Recognition of a helical surface on FliS by a minibinder

A surface that mixes hydrocarbon with charge poses two demands: a partner must cover the nonpolar groups closely, and must leave the polar ones either paired or in water. The flagellar protein FliS from Azospirillaceae presented such a site, with leucines, isoleucines, tyrosines and glycines lying beside arginines and other polar residues. Every structure and binding outcome described here came from computation rather than experiment.

Target sequence: MPSNPYSKATGAYRSANLTLPPVRGIAALLERCQQHAAAASRHAGEGSFDLYAREIDAAINILTGLSLYVGAYLPAPDAQGWQQMLSGLIMALGRSAAGQDVAQRVRACHDRIASLRLLWIKLAGFDRQEPPPLYPVPRRPLLAGDRHG

Starting binder sequence: MLSKKELAGLLAFFIELILFEGIPEEEAQASFKEIAKKKTDLSDKEIDELFESFLKKFKENIDEGYDEVNKIFS

Co-folded model of the target and the binder:
């Protein structure tokens, strides 16, 4: 069945073959990053610090990977801006256990990740000039969650 | 030169794109390799083996995948 969920990708800049799956994929990863932060906040509030630490590490891995991705594919001025924002957020997540109100500190990071995700979506070419990081989109959607594809 | 933590993050980033966003494995792996070749001294084969090994671990159990990625930095 042709996935119409991906029909959304047509709103991006699609033309050639592909939508911008990396752009959408990165937005989805930032949403997962939010989920990791929300879970970490819950675990911290419950005193489950081993689970808290796992969720923090997962969130940091996503942000670190994104930082390297934008460094590889965005023009230097844009990459530096993104990397500064990501580095600050990574540091805040890593420090969240170093004070009081860990759950609240992580919640603040969650909100910053949410803002970052919205910024990414905005800059991915939906309503801004600066192009999103170009994931080498040599692929075909494989997908696209569409299999069959 | 990527730190171990940076390499872990880059691995997890692309693997999650495969598993949750459906990016073709070959494309994600090629992008990982492009970045890793520029920022590590690993060979093409070492990079491919690293990626394939961790992708397999994540497919088997995503929580164990995360744990294993973080162990790289022991």

The 74-residue binder made most of its contacts through helix 1. Its L10 lay against target L68, F14 against target Y69, L17 against target G25 and L29, and F13 among target I26, L29, G65, L66 and Y69. Helix 2 reached target A72 and Y73, while helix 4 met target R54, D57, A58 and N61. Each round made replacements in the template, the best design up to that point, and was judged against it.

Round 1 tried E21Q in helix 1. Our calculations indicated that it was about neutral toward complex formation, and the template stood. The glutamate had rested on target G25 and A28, and the similarly sized glutamine kept the G25 contact, suggesting that the charge contributed little.

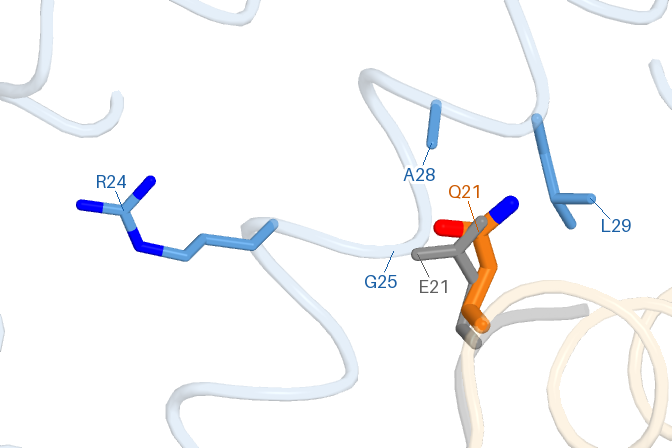
E21Q near target G25 and A28, with the old side chain gray, the new one orange and target residues blue. The close-ups each come from a single predicted structure, whose polar contacts are dashed; the discussion ignores those that don't recur across predictions.

Round 2 tried L17R in helix 1. I'd call it a loser for predicted binding, by a wide margin. The leucine had covered target G25 and L29, whereas the arginine variant could not be placed reliably. A charged group was probably costly to bury against that nonpolar patch.

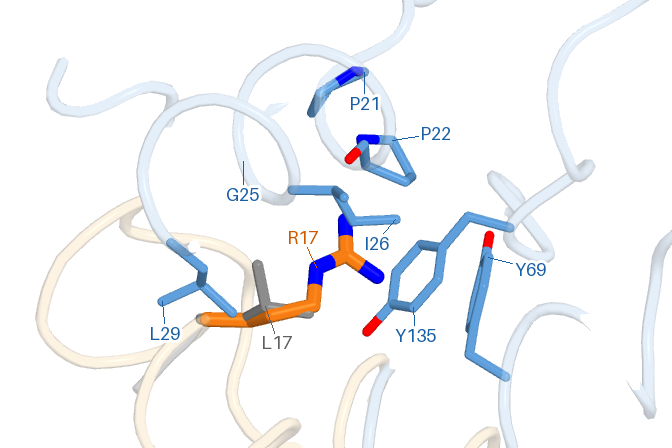
L17R laid onto the earlier pose, near target G25, I26 and L29.

Round 3 combined L2N and E21Q in helix 1, I23E in the following loop and S31A in helix 2. Put simply, the set was predicted to make the binder stick more tightly, and it became the template. Binder position 2 let go of target L68, and position 23 exchanged packing against target P21 for glancing contact with R14 and P21. Positions 21 and 31 kept their contacts. The binder shifted, bringing its K39 against target L68, but these contacts did not explain the gain or single out a replacement.

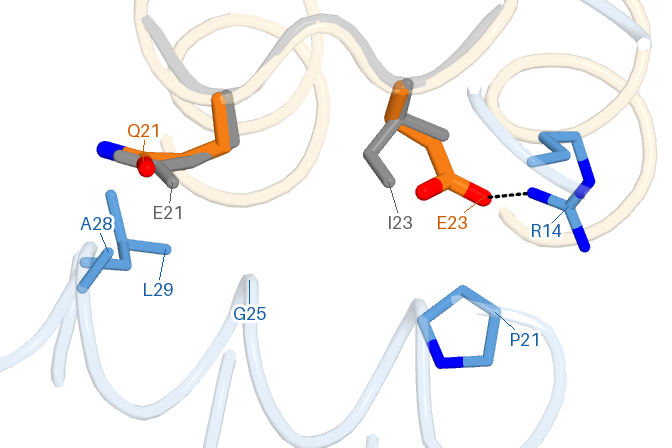
E21Q and I23E near target R14, P21, G25 and A28, with the old binder laid onto the new pose.

Round 4 tried A12Y in helix 1. The modelling suggested that it might render the binder more potent than the template, and it was kept. Alanine had reached only target N61; in a shifted pose, tyrosine spread across target A58, N61 and I62. The ring probably covered surface that a methyl group had left open.

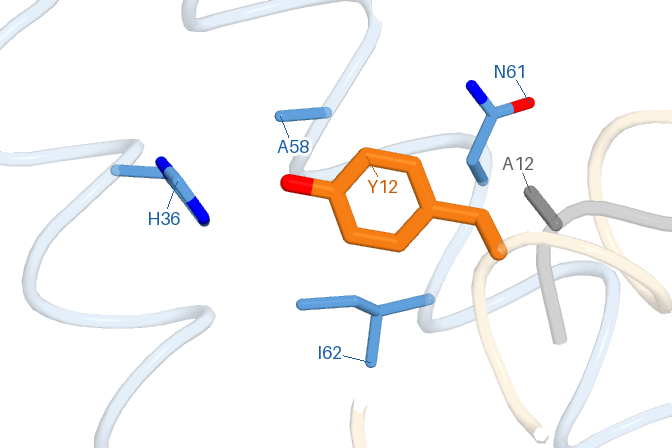
A12Y beside target A58, N61 and I62.

Round 5 combined A8N, L10Q and Q21G in helix 1 with E27Q in helix 2. Our calculations indicated that they strongly disfavored complex formation, and they were dropped. No dependable pose emerged. Glutamine would have offered target L68 a more polar neighbor than binder L10, glycine can loosen a helix, and binder E27 had formed a salt bridge with target R14. Any of these changes could have contributed.

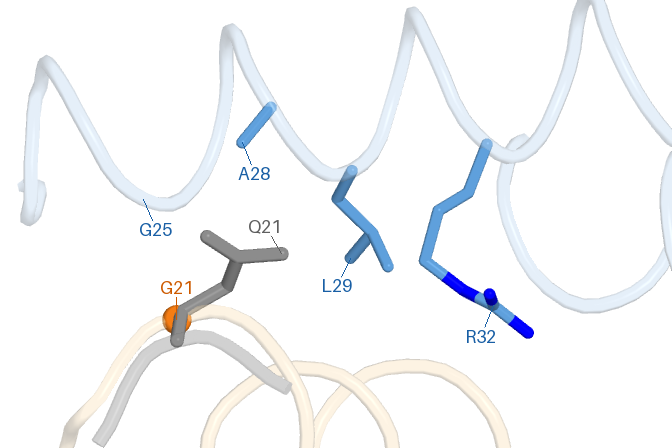
Q21G laid onto the earlier pose, near target G25 and A28.

Round 6 made Y12A, F20V and Q21E in helix 1 and I62E in helix 4. I'd call this set a heavy loser for predicted binding, and it was discarded. The variant had no trustworthy placement. It undid the helpful tyrosine and removed the ring that had lain against target R32. Binder I62 had made no lasting target contact, so any harm from a charge there may have arisen within the binder's fold.

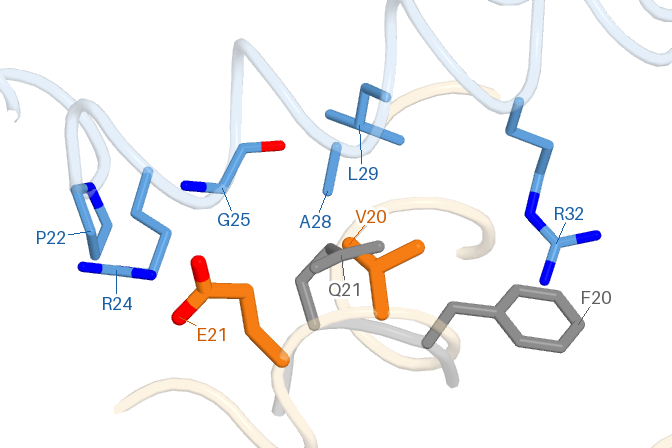
Q21E and F20V near target G25, A28 and R32.

Round 7 paired E16A in helix 1 with E23D in the loop. Put simply, the binder was expected to stick far less tightly, and the template remained. Binder E16 had lain against target L29 and formed a salt bridge with R32, while binder E23 had come to rest on target P22. The variant's pose was uncertain. Alanine could supply neither the reach nor the charge of glutamate, a plausible cause, though the shorter loop side chain could have mattered too.

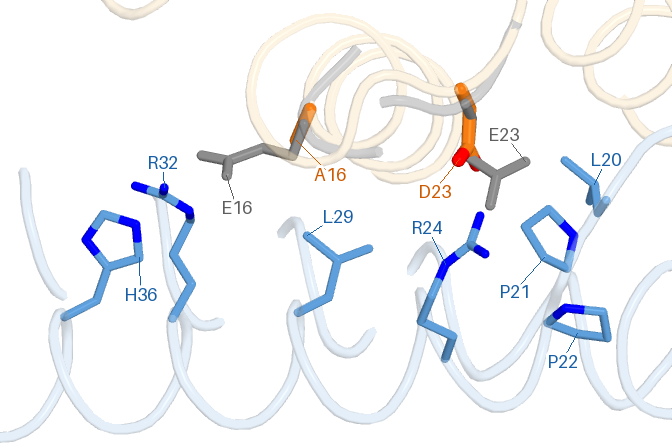
E16A and E23D near target P22, L29 and R32.

Round 8 tried L10T in helix 1. The prediction was that it might render the binder far less potent, and leucine stayed. Packing against target L68 gave way to faint contact with G65 and L68 as the binder moved. Threonine is shorter, more polar and less suited to a helix, and apparently could not sustain the leucine-to-leucine contact.

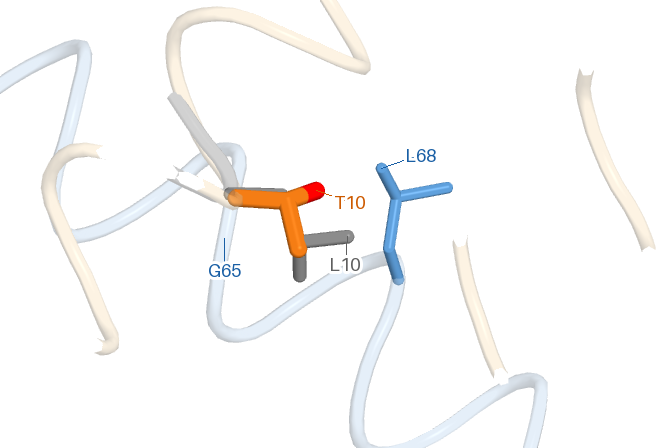
L10T near target G65 and L68, with the old binder laid onto the new pose.

Round 9 combined E6Q in helix 1, E27F in helix 2, and Y66L and D67E in helix 4. Our calculations indicated little net effect on complex formation, and none was adopted. Binder position 6 stayed against target L68, while positions 27 and 67 lost their salt bridges to target R14 and R54. In the shifted pose, the new leucine met target A58, which binder Y66 had by then left; binder M1 reached target T64, and binder N70 hydrogen-bonded to target D57. Gains and losses may have cancelled.

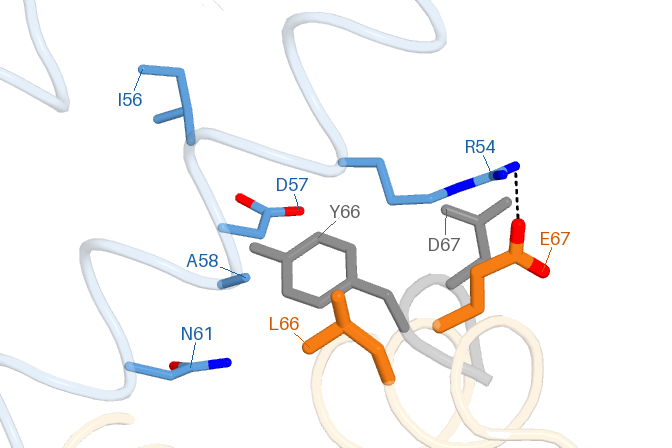
Y66L and D67E near target R54, D57 and A58.

Round 10 paired Q21L in helix 1 with E27Y in helix 2. I'd call the pair a loser for predicted binding, and it was set aside. The pose moved, and the leucine added target L29 to the contacts with G25 and A28. The tyrosine, however, gave up the salt bridge to target R14 and the packing on target L18, which may have outweighed the added nonpolar contact.

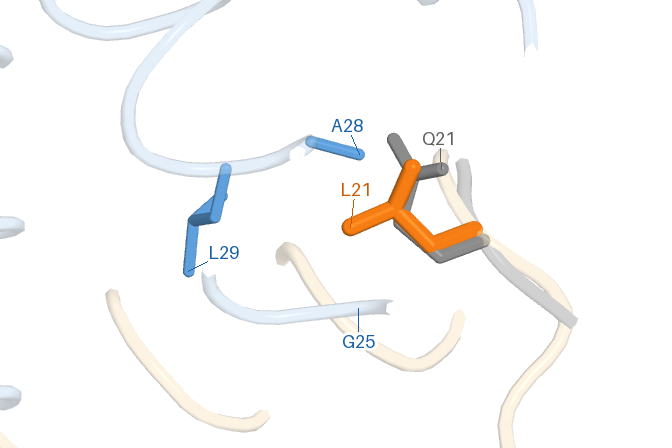
Q21L near target G25, A28 and L29, with the old binder laid onto the new pose.

Round 11 tried A31V in helix 2. Put simply, the binder was predicted to stick much as before, so alanine remained. Where alanine had grazed target Y73, valine pressed against both Y69 and Y73, and a shift brought binder I35 onto target Y69. The contacts did not reveal why this extra packing brought no benefit.

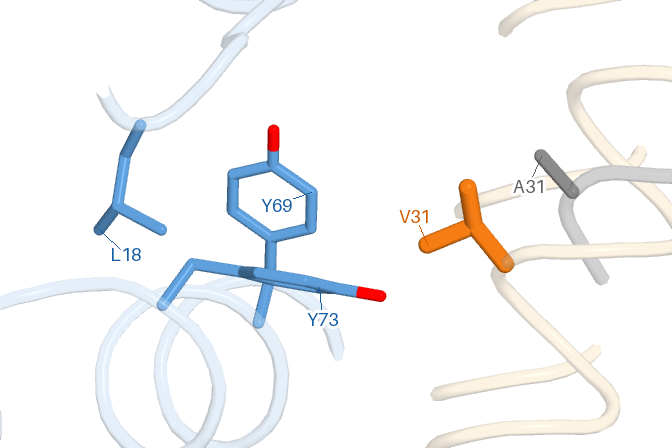
A31V beside target L18, Y69 and Y73.

Round 12 paired E23Q in the loop with Y66Q in helix 4. The modelling suggested that they might render the binder more potent, and both entered the template. Binder position 23 loosened its contact with target P22. At binder position 66, a tyrosine without a steady partner became a glutamine hydrogen-bonded to the backbone of target R54. That bond was a plausible source of the gain, although neither replacement was tested alone.

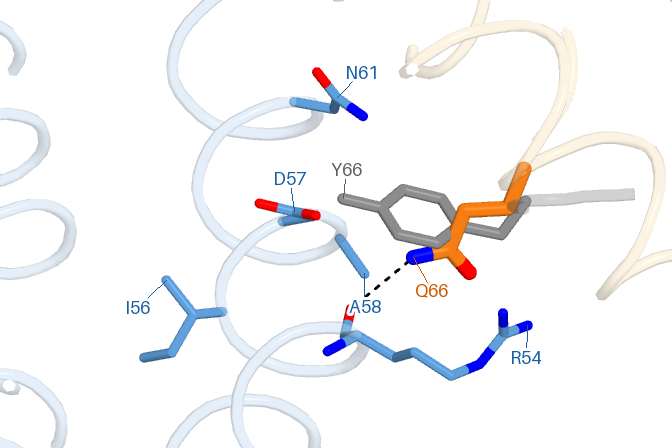
Y66Q near target R54, D57 and A58.

Round 13 combined F20Q in helix 1 with V69L and I72K in helix 4. Our calculations indicated that they favored complex formation, and all were carried forward. The glutamine only brushed target R32, where phenylalanine had packed; the leucine just reached target N61; and binder position 72 still had no steady contact. Binder I35 gained target L68, while binder N70 lost target D57. These exchanges left the improvement unexplained.

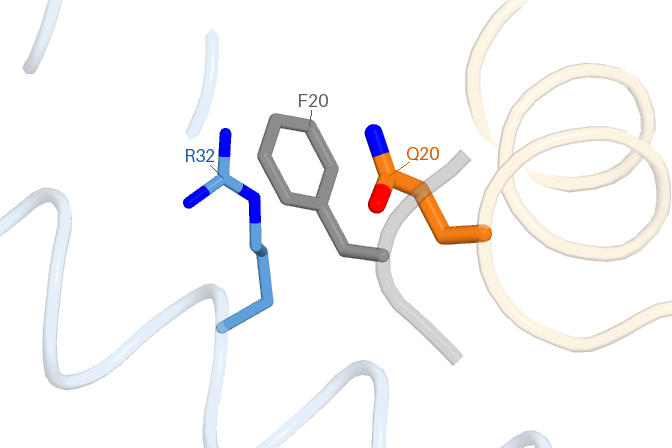
F20Q beside target R32.

Round 14 made G9T, L17Y and L19Y, all in helix 1. I'd call them losers for predicted binding as a group, and by a long way; the template was retained. No reliable pose was found. Binder G9 had skimmed target N61, T64 and G65, and binder L17 had fitted against target P22, G25 and L29, so added bulk at either could have held the helix away. Binder L19 had made no steady target contact.

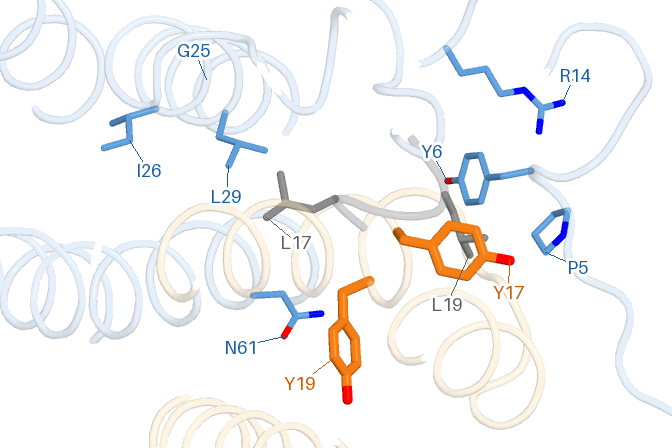
L17Y and L19Y with target G25, I26, L29 and N61.

Round 15 made A8L, F13Y, E16L and I18V, again in helix 1. Put simply, the binder was predicted to stick far less tightly, and the set was rejected. It adopted a different pose. Binder position 13 left its nonpolar cluster for target R14, position 8 moved from near target N61 to Y69, A72 and Y73, and position 16 added target Y13 and N17 to L29. Binder position 18 remained unengaged. The cluster may have been unable to accommodate a hydroxyl, but the other replacements prevented a firm assignment.

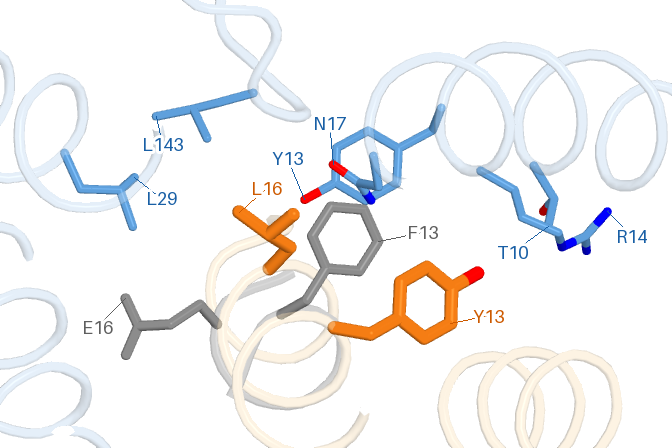
F13Y and E16L near target Y13, R14, N17 and L29, with the old binder laid onto the new pose.

Round 16 combined E6Y and I18W in helix 1 with I35Y in helix 2. The prediction was that they might render the binder far less potent, and they were not kept. Binder E6 had leaned on target L68, and binder I35 on target L68, A72 and Y73. The variant could not be positioned with confidence. The large rings may have crowded those contacts or, at position 18, disturbed the binder itself.

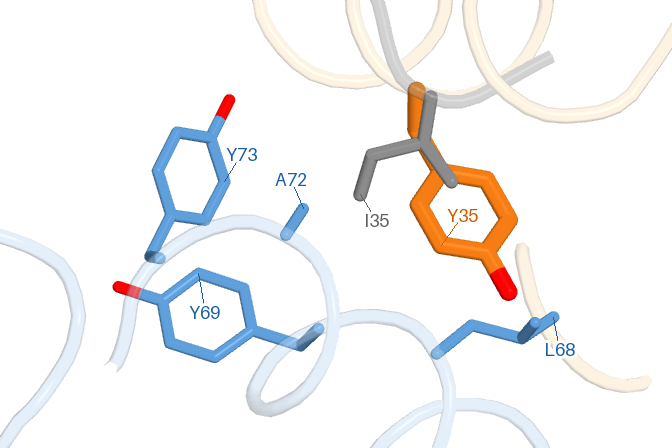
I35Y laid onto the earlier pose, near target L68, A72 and Y73.

Round 17 paired Q20E and Q21N in helix 1. Our calculations indicated that they were about neutral toward complex formation, leaving the template unchanged. In a shifted pose, the glutamate lay against target R32 and formed a salt bridge, while the shorter asparagine kept target G25 but lost A28. The ion pair may have done little more than repay the lost packing and the cost of shedding water.

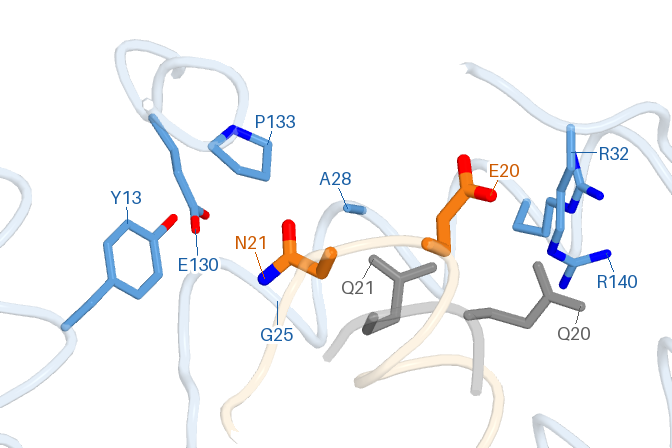
Q21N and Q20E near target G25, A28 and R32.

The best design was that of round 13, with predicted binding far better than that of the starting binder. It carried L2N, A12Y, F20Q, E21Q, I23Q, S31A, Y66Q, V69L and I72K, and its interface was modelled with confidence.

Final binder sequence: MNSKKELAGLLYFFIELILQQGQPEEEAQAAFKEIAKKKTDLSDKEIDELFESFLKKFKENIDEGQDELNKKFS

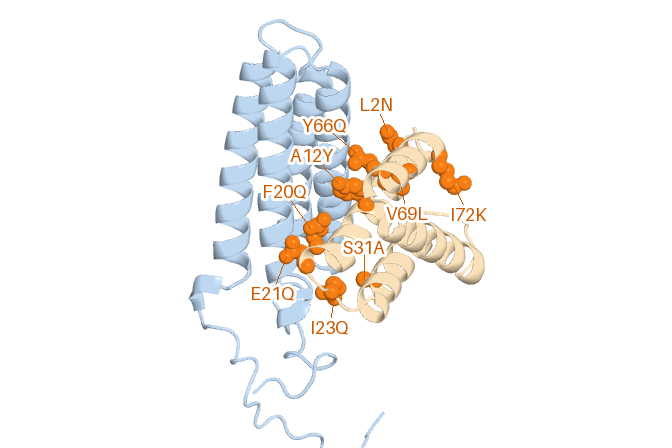
The final complex, with the target pale blue, the binder pale orange and side chains that differ from the start as orange spheres.

The predictions favored a nonpolar core on binder helix 1: L10 against target L68, F13 in the cluster around target I26 and L66, F14 against target Y69, and L17 over target G25 and L29. An aromatic Y12 extended that core across target A58, N61 and I62. Single replacements supported the choices at positions 10, 12 and 17; the rest were inferred from contacts or grouped changes. On helix 2, aliphatic I35 and the long chain of K39 covered target L68, while E34 hydrogen-bonded to target Y73.

Around this core, the predictions favored polar side chains on the binder: E16 against target L29, although its salt bridge did not persist; glutamines at 20 and 21; and D63, Q66 and D67 engaging the charge and backbone of target R54. They disfavored a short polar residue at binder position 10 and arginine at 17, along with sets that replaced E16 or enlarged positions 9, 13, 17 or 35. Added contact alone did not reliably improve predicted binding, and every improvement left binder L10, F13, F14 and L17 intact.